# Designing a minibinder against a globin domain-containing protein from the IRL clade

Target sequence: MVCFTEEQEYLVNSSWETFKKNIPQLSIYFYTLILEKVPDAKDMFSFLKNIDGIPHNNSTLEAHAELIFEMTRDSAVQLRAKGKVDVADDVTLEYLGSVHVQKGVIDLHFMVFKEAMLKTIKKAVEDKWSEELDCAWGKAYDELAAAIKKAMGWL

Starting binder sequence: MSRERREYALGPALAHAAMLYLYFKRRVEENGGSSEEDRELLEKLKREFEEVLEEYKELKEEQ

A model of the two together, with the target as the first chain:
């Protein structure tokens, strides 16, 4: 199992509290970074479709960003408590059918979110950033992403 | 845009929707699904996931 230290969990939890203090601005920053990497994706997100740019004061955008960061923080807690991350694993049979998703492409898209997340945390904590903090969020995200990919059959 | 370009653009949306739905579904189930606000958010996330997945499936079937 992935080793996750008490210090790593503390760093994720404390920076999560800092992130929460500025969700409106950090959520916009997060999605801006994603769209810088994949500009064509803008209209594929339902809450950005048919809207110019990335909207300010958009409760849906803020909620989605908050949930992404909250789930990654919770993944750090799960890793510390039980050494693994759990997600729903009973939806694949209902939805996937015979459509294949190329592993290399899907891995790249999860990495786009990872990069945006790590940069957003760095922005949130400013001078309190450290390589260990960056590593802790990255490990938690990687385990969450692996769990999602496994549940979806995107191995 | 071309089909290849559109397929690539759908990837982030699909990854995003899958993360939100699968994680939140597990969280609601572990907590007994007690909050009406949580149930409403789960239904919204489910719908978002279904829409983007169907769009991806339709794109792949056009090949």
């Amino acid at each position: 199992m992935v080793c996750f230290t008490e210090e790593q969990e503390y760093l994720v939890n404390s920076s999560w509290e800092t992130f929460k203090k500025n969700i409106p601005q950090l959520s916009i920053y997060f999605y801006t970074l994603i769209l810088e990497k994949v500009p064509d994706a803008k209209d594929m997100f339902s809450f950005l479709k048919n809207i110019d740019g990335i909207p300010h004061n958009n409760s849906t955008l803020e909620a989605h960003a908050e949930l992404i960061f909250e789930m990654t923080r919770d993944s750090a807690v799960q890793l510390r408590a039980k050494g693994k991350v759990d997600v729903a694993d009973d939806v694949t049979l209902e939805y996937l059918g015979s459509v294949h998703v190329q592993k290399g492409v899907i891995d790249l898209h999860f990495m786009v979110f990872k990069e945006a997340m790590l940069k957003t945390i760095k922005k949130a904590v400013e001078d309190k950033w450290s390589e260990e903090l960056d590593c802790a969020w990255g490990k938690a995200y990687d385990e969450l992403a692996a769990a999602i990919k496994k549940a979806m059959g995107w191995l | 845009m071309s089909r290849e370009r559109r397929e690539y653009a759908l990837g982030p949306a699909l990854a995003h929707a899958a993360m939100l739905y699968l994680y939140f579904k597990r969280r609601v189930e572990e907590n007994g699904g007690s909050s009406e606000e949580d149930r409403e958010l789960l239904e919204k996330l489910k719908r978002e996931f279904e829409e983007v997945l169907e769009e991806y499936k339709e794109l792949k079937e056009e090949q």

All structures and outcomes here come from computational prediction, and none has been confirmed by experiment.

## Mutant 1

How does the starting binder respond to G11→S, M19→K and L22→F, all in its first helix?

Result: It ranks far worse, and the substitutions are dropped. Binder G11 originally only grazes the target, but M19 lies against target F110, F113, Y141 and I148, and L22 against V87, A88, V91, I148 and M152. The mutant has no reliable modelled pose, so its contacts are unknown. A charge among these nonpolar residues is a plausible liability.

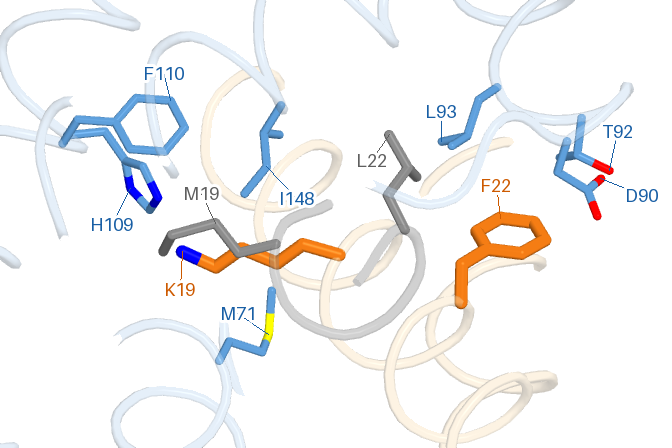
Binder L22→F and M19→K with target M71, L93, F110 and I148; old side chains are gray, new ones orange and target residues blue. Here and below, any dashes link polar atoms that lie close in one sampled model; the discussion ignores those that don't recur across predictions.

## Mutant 2

What happens with L22→D and Y23→R, neighbors in the first helix?

Result: Predicted affinity is far lower, and the starting design stays. Again, no trustworthy pose emerges. Aspartate puts a charge where binder L22 meets a hydrophobic patch, and arginine replaces a ring that touches target M71 and hydrogen-bonds to D74. Either could be costly.

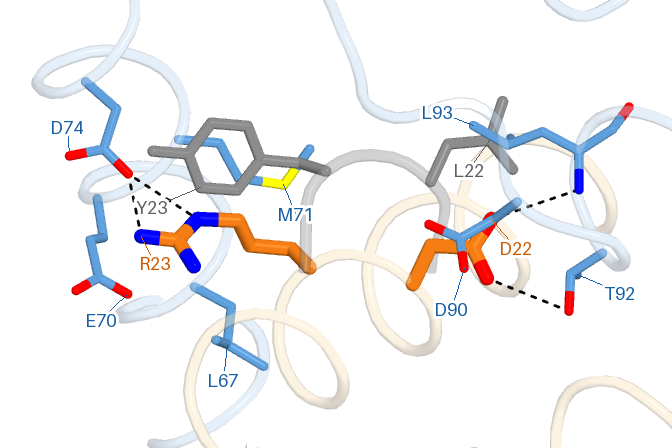
Binder L22→D and Y23→R with target L67, E70, M71 and D74.

## Mutant 3

What follows from A9→M and K25→L in the first helix?

Result: The mutant is predicted to bind much more weakly and is set aside. Methionine keeps alanine's contacts with target D40 and M44. Leucine still touches target A88 and V91 but cannot form lysine's salt bridge to D90. Binder Y21 and L22 also lose target V91, suggesting looser packing nearby.

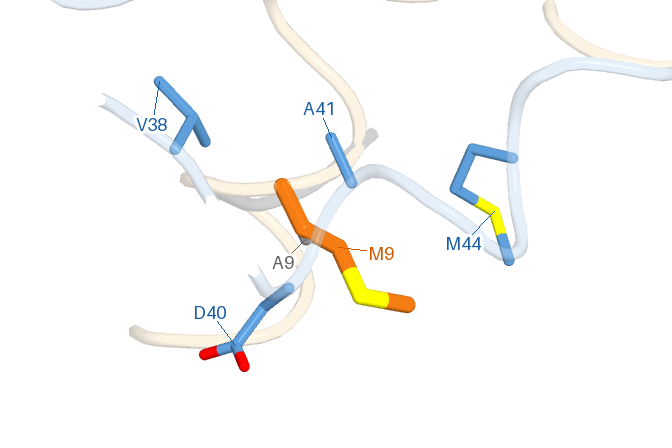
Binder A9→M with target V38, D40, A41 and M44.

## Mutant 4

How do P12→E and A15→P, about a turn apart, affect the design?

Result: It underperforms badly in silico, so neither is kept. Binder P12 originally nestles against target V38, A41, H109 and F113, and A15 touches F110. No dependable pose is found for the mutant. Glutamate may be hard to bury here, and a new proline may distort the helix.

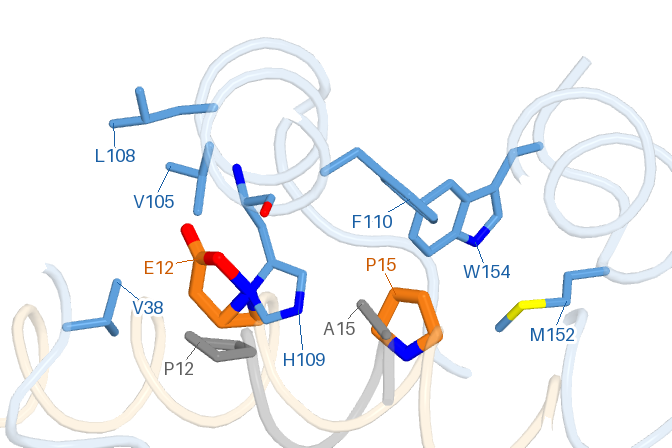
Binder P12→E and A15→P with target V38, H109 and F110.

## Mutant 5

What comes of A9→V and A18→V in the first helix, plus K57→S in the second?

Result: The mutant ranks far below the starting design and is discarded. The binder shifts on the target. Its V9 adds target D43 to D40 and M44, V18 trades target M152 and W154 for L96, and S57 loses lysine's contact with target V99. The bulkier valines may not fit the original seating.

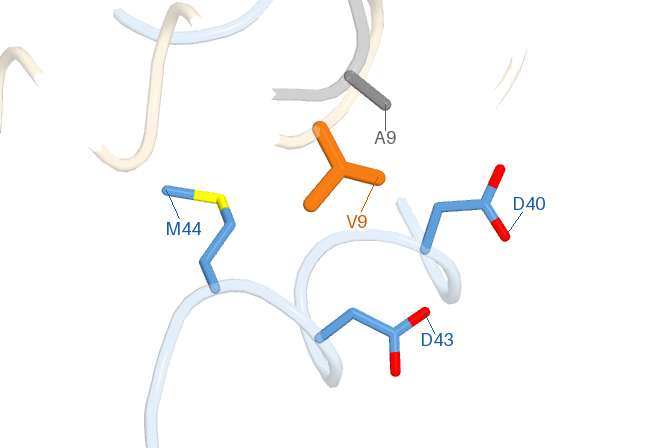
Binder A9→V with target D40, D43 and M44, the old binder laid onto the new pose.

## Mutant 6

How does the binder fare with A13→L and L20→R in the first helix and K46→I in the second?

Result: Predicted binding is much weaker, and all three are dropped. Binder L13 reaches target F45 as well as M44, and I46 finds target L93. However, R20 keeps only target L67 of leucine's partners H64, L67, I68 and M71, and binder H16 loses its hydrogen bond to target Y31. Arginine probably suits this largely nonpolar surface poorly.

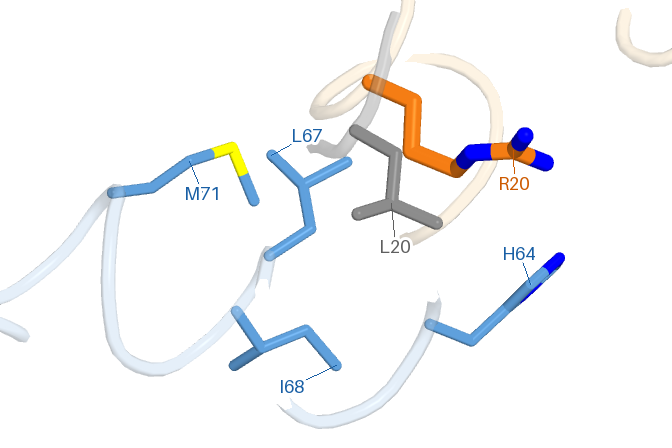
Binder L20→R with target H64, L67, I68 and M71.

## Mutant 7

What is the effect of R6→Q and E48→M, one in each helix?

Result: Predicted affinity falls sharply, leaving the starting design ahead. Binder position 6 loses only a marginal contact with target M44. Methionine gives up glutamate's hydrogen bond to target H64 and merely brushes S46. Binder H16 also loses packing against target Y31, F47 and H64, which may contribute.

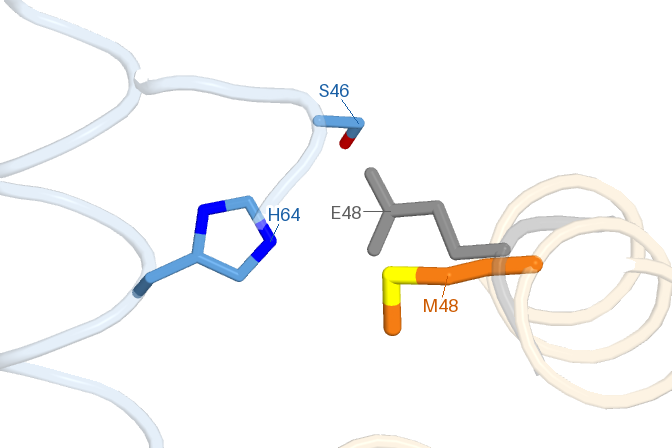
Binder E48→M with target S46 and H64.

## Mutant 8

What do Y8→K in the first helix and E48→D in the second do?

Result: The mutant is predicted to bind more tightly and becomes the best design so far, carrying both substitutions forward. Binder Y8 touches target V38 and H109, whereas K8 only skims V38. The shorter D48 hydrogen-bonds to target S46 instead of H64. Binder K44 also bonds to target S46, and M19 gains target M71. These contacts may offset the losses, but neither substitution can be credited alone.

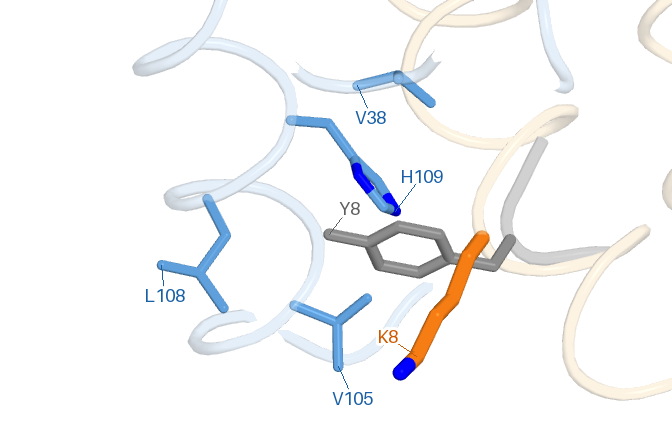
Binder Y8→K with target V38, V105, L108 and H109.

## Mutant 9

How do L14→F and F24→I in the first helix compare with mutant 8?

Result: The two designs rank about level, and mutant 8 is retained. Binder F14 adds target L96 and M152 to leucine's contact with W154, while I24 preserves the contact with target L67. Elsewhere, binder M19 gains target I68 but loses Y141. Gains and losses appear to balance in this hydrophobic exchange.

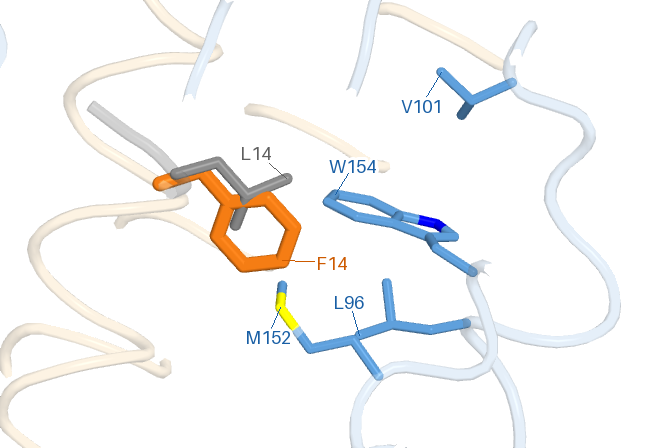
Binder L14→F with target L96, V101, M152 and W154.

## Mutant 10

What happens when the first helix takes P12→Y, H16→L and M19→Y?

Result: The mutant ranks far worse and goes no further. Binder Y12 adds target V112 to proline's contacts. L16 gains target I68 but loses F47 and histidine's hydrogen bond to Y31. Y19 bonds to target T72 and touches L144 while giving up F113 and I148. The new contacts may be poor replacements for the original fit.

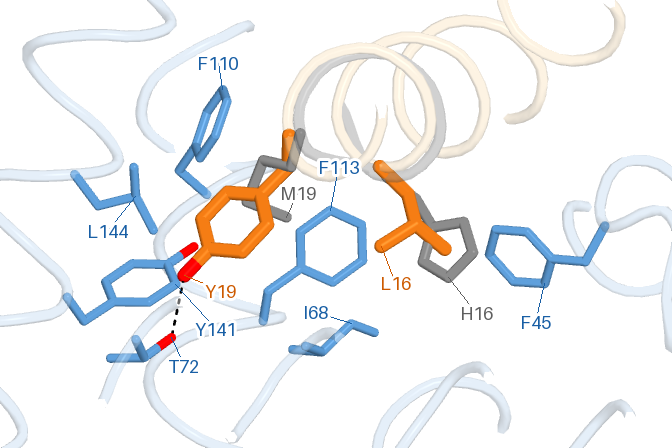
Binder M19→Y and H16→L with target F45, I68, T72, F110, F113 and Y141.

## Mutant 11

And if H16→L is instead paired with A18→M in the same helix?

Result: Predicted affinity is much lower than for mutant 8, which stays. Binder L16 again lacks the bond to target Y31, and M18 leaves target W154 for T92, L96 and M152. The pose moves, and binder A9 loses target D40, A41 and M44. Both enlargements of position 18 accompany a shift, hinting at limited room.

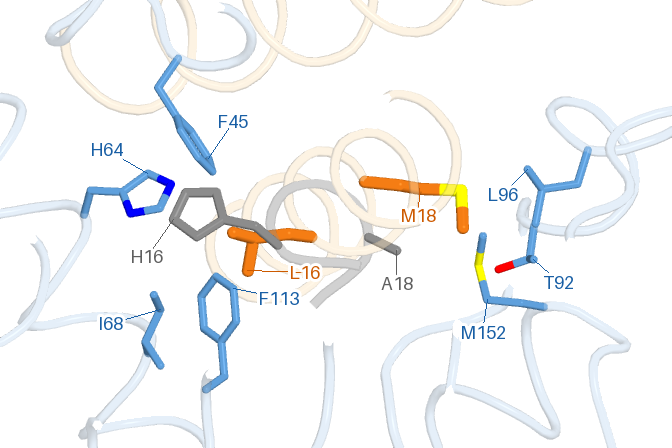
Binder H16→L and A18→M with target F45, I68, L96, F113 and M152.

## Mutant 12

What follows when A13→S adds a hydroxyl to the first helix and Y21→F removes one?

Result: The mutant underperforms by a wide margin in silico and is dropped. Serine keeps alanine's contact with target M44, while phenylalanine loses tyrosine's contact with target V91. Binder L22 also stops packing against target A88. These modest changes do not explain so large a decline.

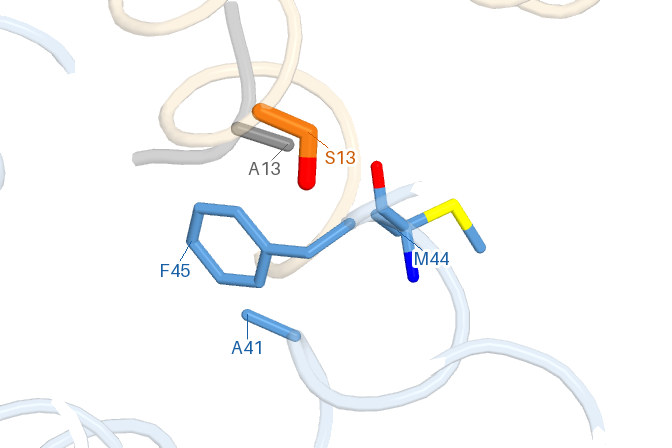
Binder A13→S with target A41, M44 and F45.

## Mutant 13

How does the design respond to Y21→D in the first helix and L53→A in the second?

Result: It is predicted to bind far more weakly, so mutant 8 stands. Binder D21 exchanges packing against target V91 for a hydrogen bond to T92. A53 still touches target Y95 but no longer reaches V99. The lost nonpolar surface may outweigh the new bond.

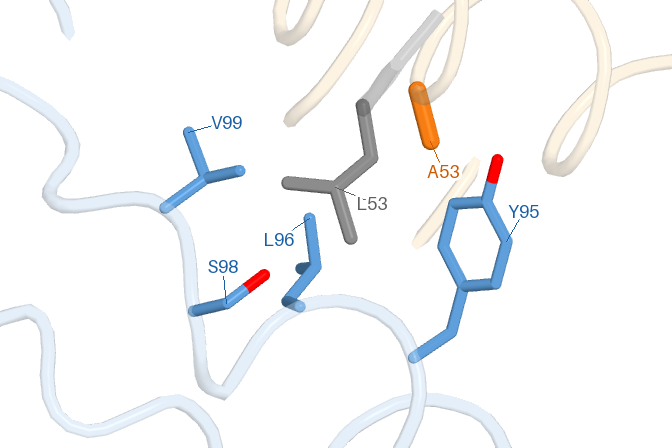
Binder L53→A with target Y95, L96 and V99.

## Mutant 14

What comes of K8→L and A9→V in the first helix, with D48→Y in the second?

Result: The combination ranks much worse and is not kept. Binder L8, like lysine, hardly engages the target. V9 leaves target A41 and M44, touching D40 and D43. Y48 loses the hydrogen bond to target S46 and only brushes M44 and F45. Together with mutants 7 and 8, this suggests that position 48 prefers a carboxylate.

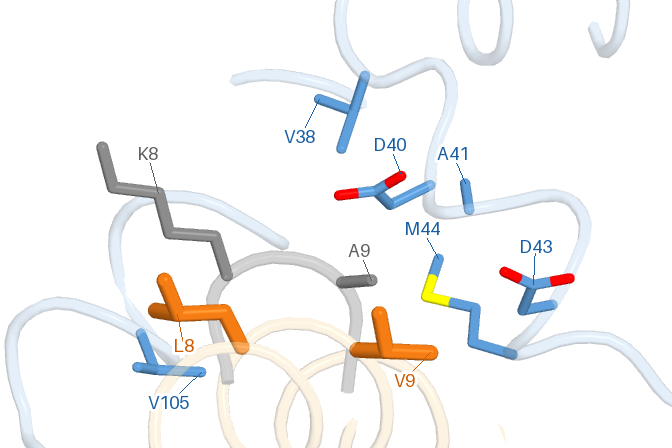
Binder A9→V and K8→L with target V38, D40, D43, M44 and V105.

## Mutant 15

What is the effect of Y23→Q in the first helix, with F49→V and E50→L in the second?

Result: Predicted binding weakens greatly, and all three are discarded. Binder Q23 keeps target M71 and gains L144 but loses L67 and D74. V49 and L50 both touch target L93 in place of Y95, forfeiting phenylalanine's contact with target M152 and glutamate's hydrogen bond. Removing two aromatic rings may leave too little packing surface.

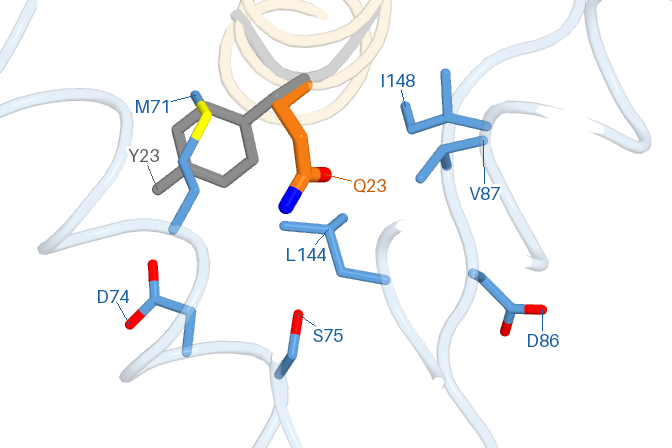
Binder Y23→Q with target M71, D74, L144 and I148.

## Mutant 16

How does the binder fare with Y21→W and E29→Y in its first helix?

Result: It ranks far behind mutant 8, which remains the best design so far. Binder W21 moves from target V91 to T92 and Y95. Y29 removes a negative charge near target D90 but makes no lasting contact. Binder P12 and M19 both lose target F113, and M19 loses F110, so disturbed central packing may outweigh any relief of repulsion.

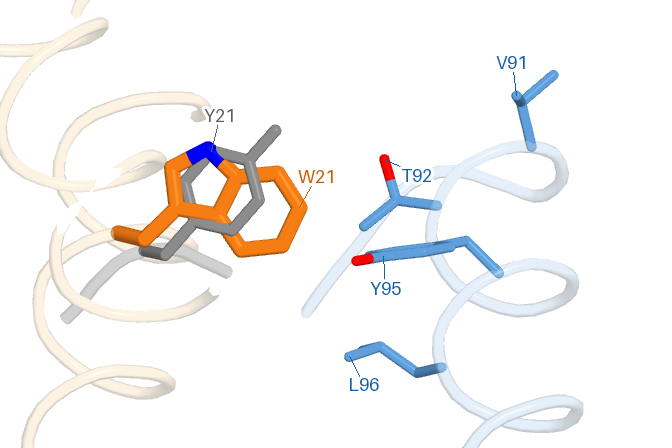
Binder Y21→W with target V91, T92, Y95 and L96.

## Mutant 17

What do P12→V, A15→V and R27→K do in the first helix?

Result: The mutant outperforms mutant 8 in silico, and all three carry forward into the new best design so far. Binder V12 keeps proline's contacts with target V38, H109 and F113. V15 extends alanine's contact with target F110 to I106, H109 and F113. K27 preserves the salt bridge to target E70, which now also hydrogen-bonds to binder Y23. Fuller hydrophobic packing is a plausible explanation, though no substitution is tested alone.

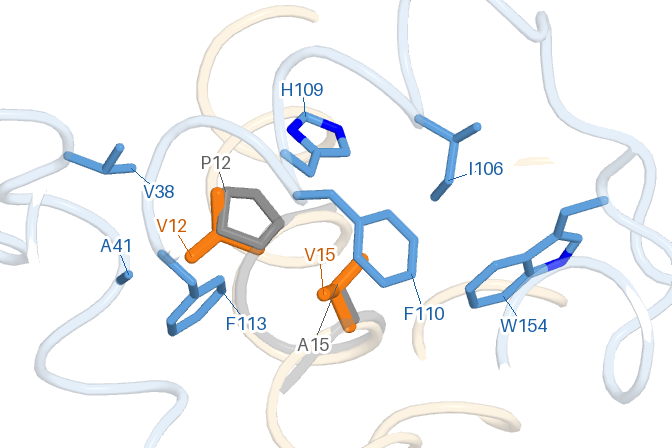
Binder P12→V and A15→V with target V38, I106, H109, F110 and F113.

## Mutant 18

How do R26→F in the first helix and V52→W in the second compare with mutant 17?

Result: Predicted affinity is lower, and neither is adopted. Binder R26 rests against target D86, V87 and A88 despite the nearby positive charge of K82, whereas F26 only grazes A88. W52 packs against target M44, which valine scarcely reaches. That gain may not cover the lost packing and the lost hydrogen bonds from binder Y23 to target E70 and binder D48 to target S46.

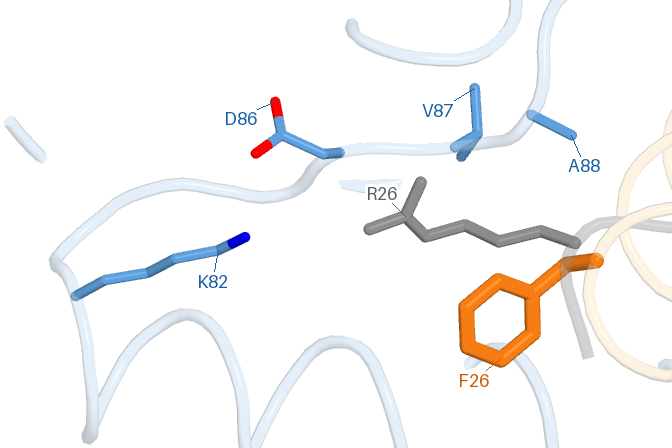
Binder R26→F with target K82, D86, V87 and A88.

## Mutant 19

What happens with G11→H and M19→I in the first helix?

Result: The mutant is predicted to bind much more weakly than mutant 17 and is dropped. Binder H11, like glycine, stays at the fringe of the interface. I19 retains target M71, F110 and I148 but loses F113 and Y141. Methionine's long, flexible, uncharged side chain may fit this pocket better than any replacement tried.

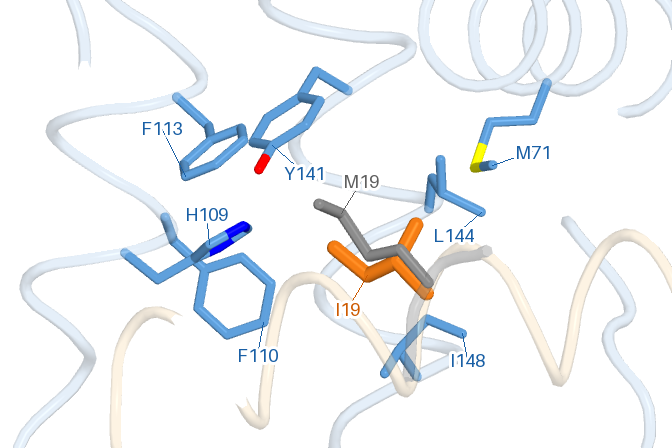
Binder M19→I with target M71, F110, F113, Y141 and I148.

## What this target wants from a binder

The best design overall is mutant 17, which ranks better than the start and has a confidently predicted interface. It carries Y8→K, P12→V, A15→V, R27→K and E48→D.

Final binder sequence: MSRERREKALGVALVHAAMLYLYFKRKVEENGGSSEEDRELLEKLKRDFEEVLEEYKELKEEQ

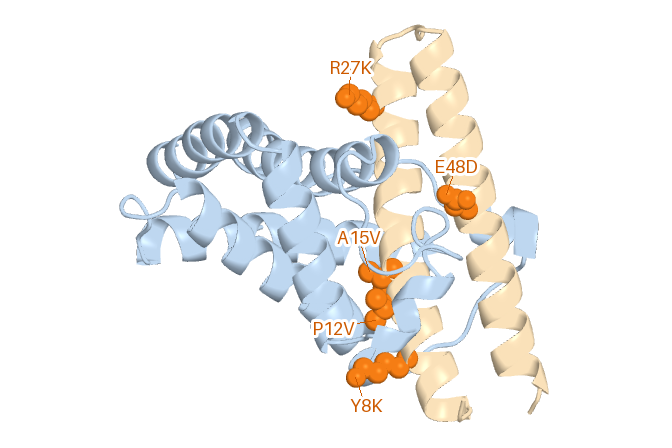
The whole final complex, with the target pale blue, the binder pale orange and side chains that differ from the start as orange spheres.

Every mutant combines substitutions, so preferences at single positions are inferences. The predictions favor a largely hydrophobic face on the binder's first helix: compact valines at 12 and 15 against target H109 and F113, methionine at 19 among target M71, F110, F113, Y141 and I148, and leucines at 20 and 22 against target L67 and V87, respectively. They favor histidine at 16, which both packs among aromatic rings and hydrogen-bonds to target Y31, along with alanines at 9, 13 and 18 and tyrosines at 21 and 23.

Around this core, the predictions favor a positive charge at binder position 27 for target E70, arginine at 26 along the target's D86–A88 loop, and aspartate at 48 for target S46. Binder F49 and L53 supply nonpolar packing from the second helix. Positions 14 and 24 appear to tolerate the hydrophobic exchange tried.

The predictions argue against charges at binder positions 12, 19, 20 and 22, proline at 15, extra bulk at 9 and 18, and trading the hydrogen bonds at 16 and 48 for nonpolar side chains.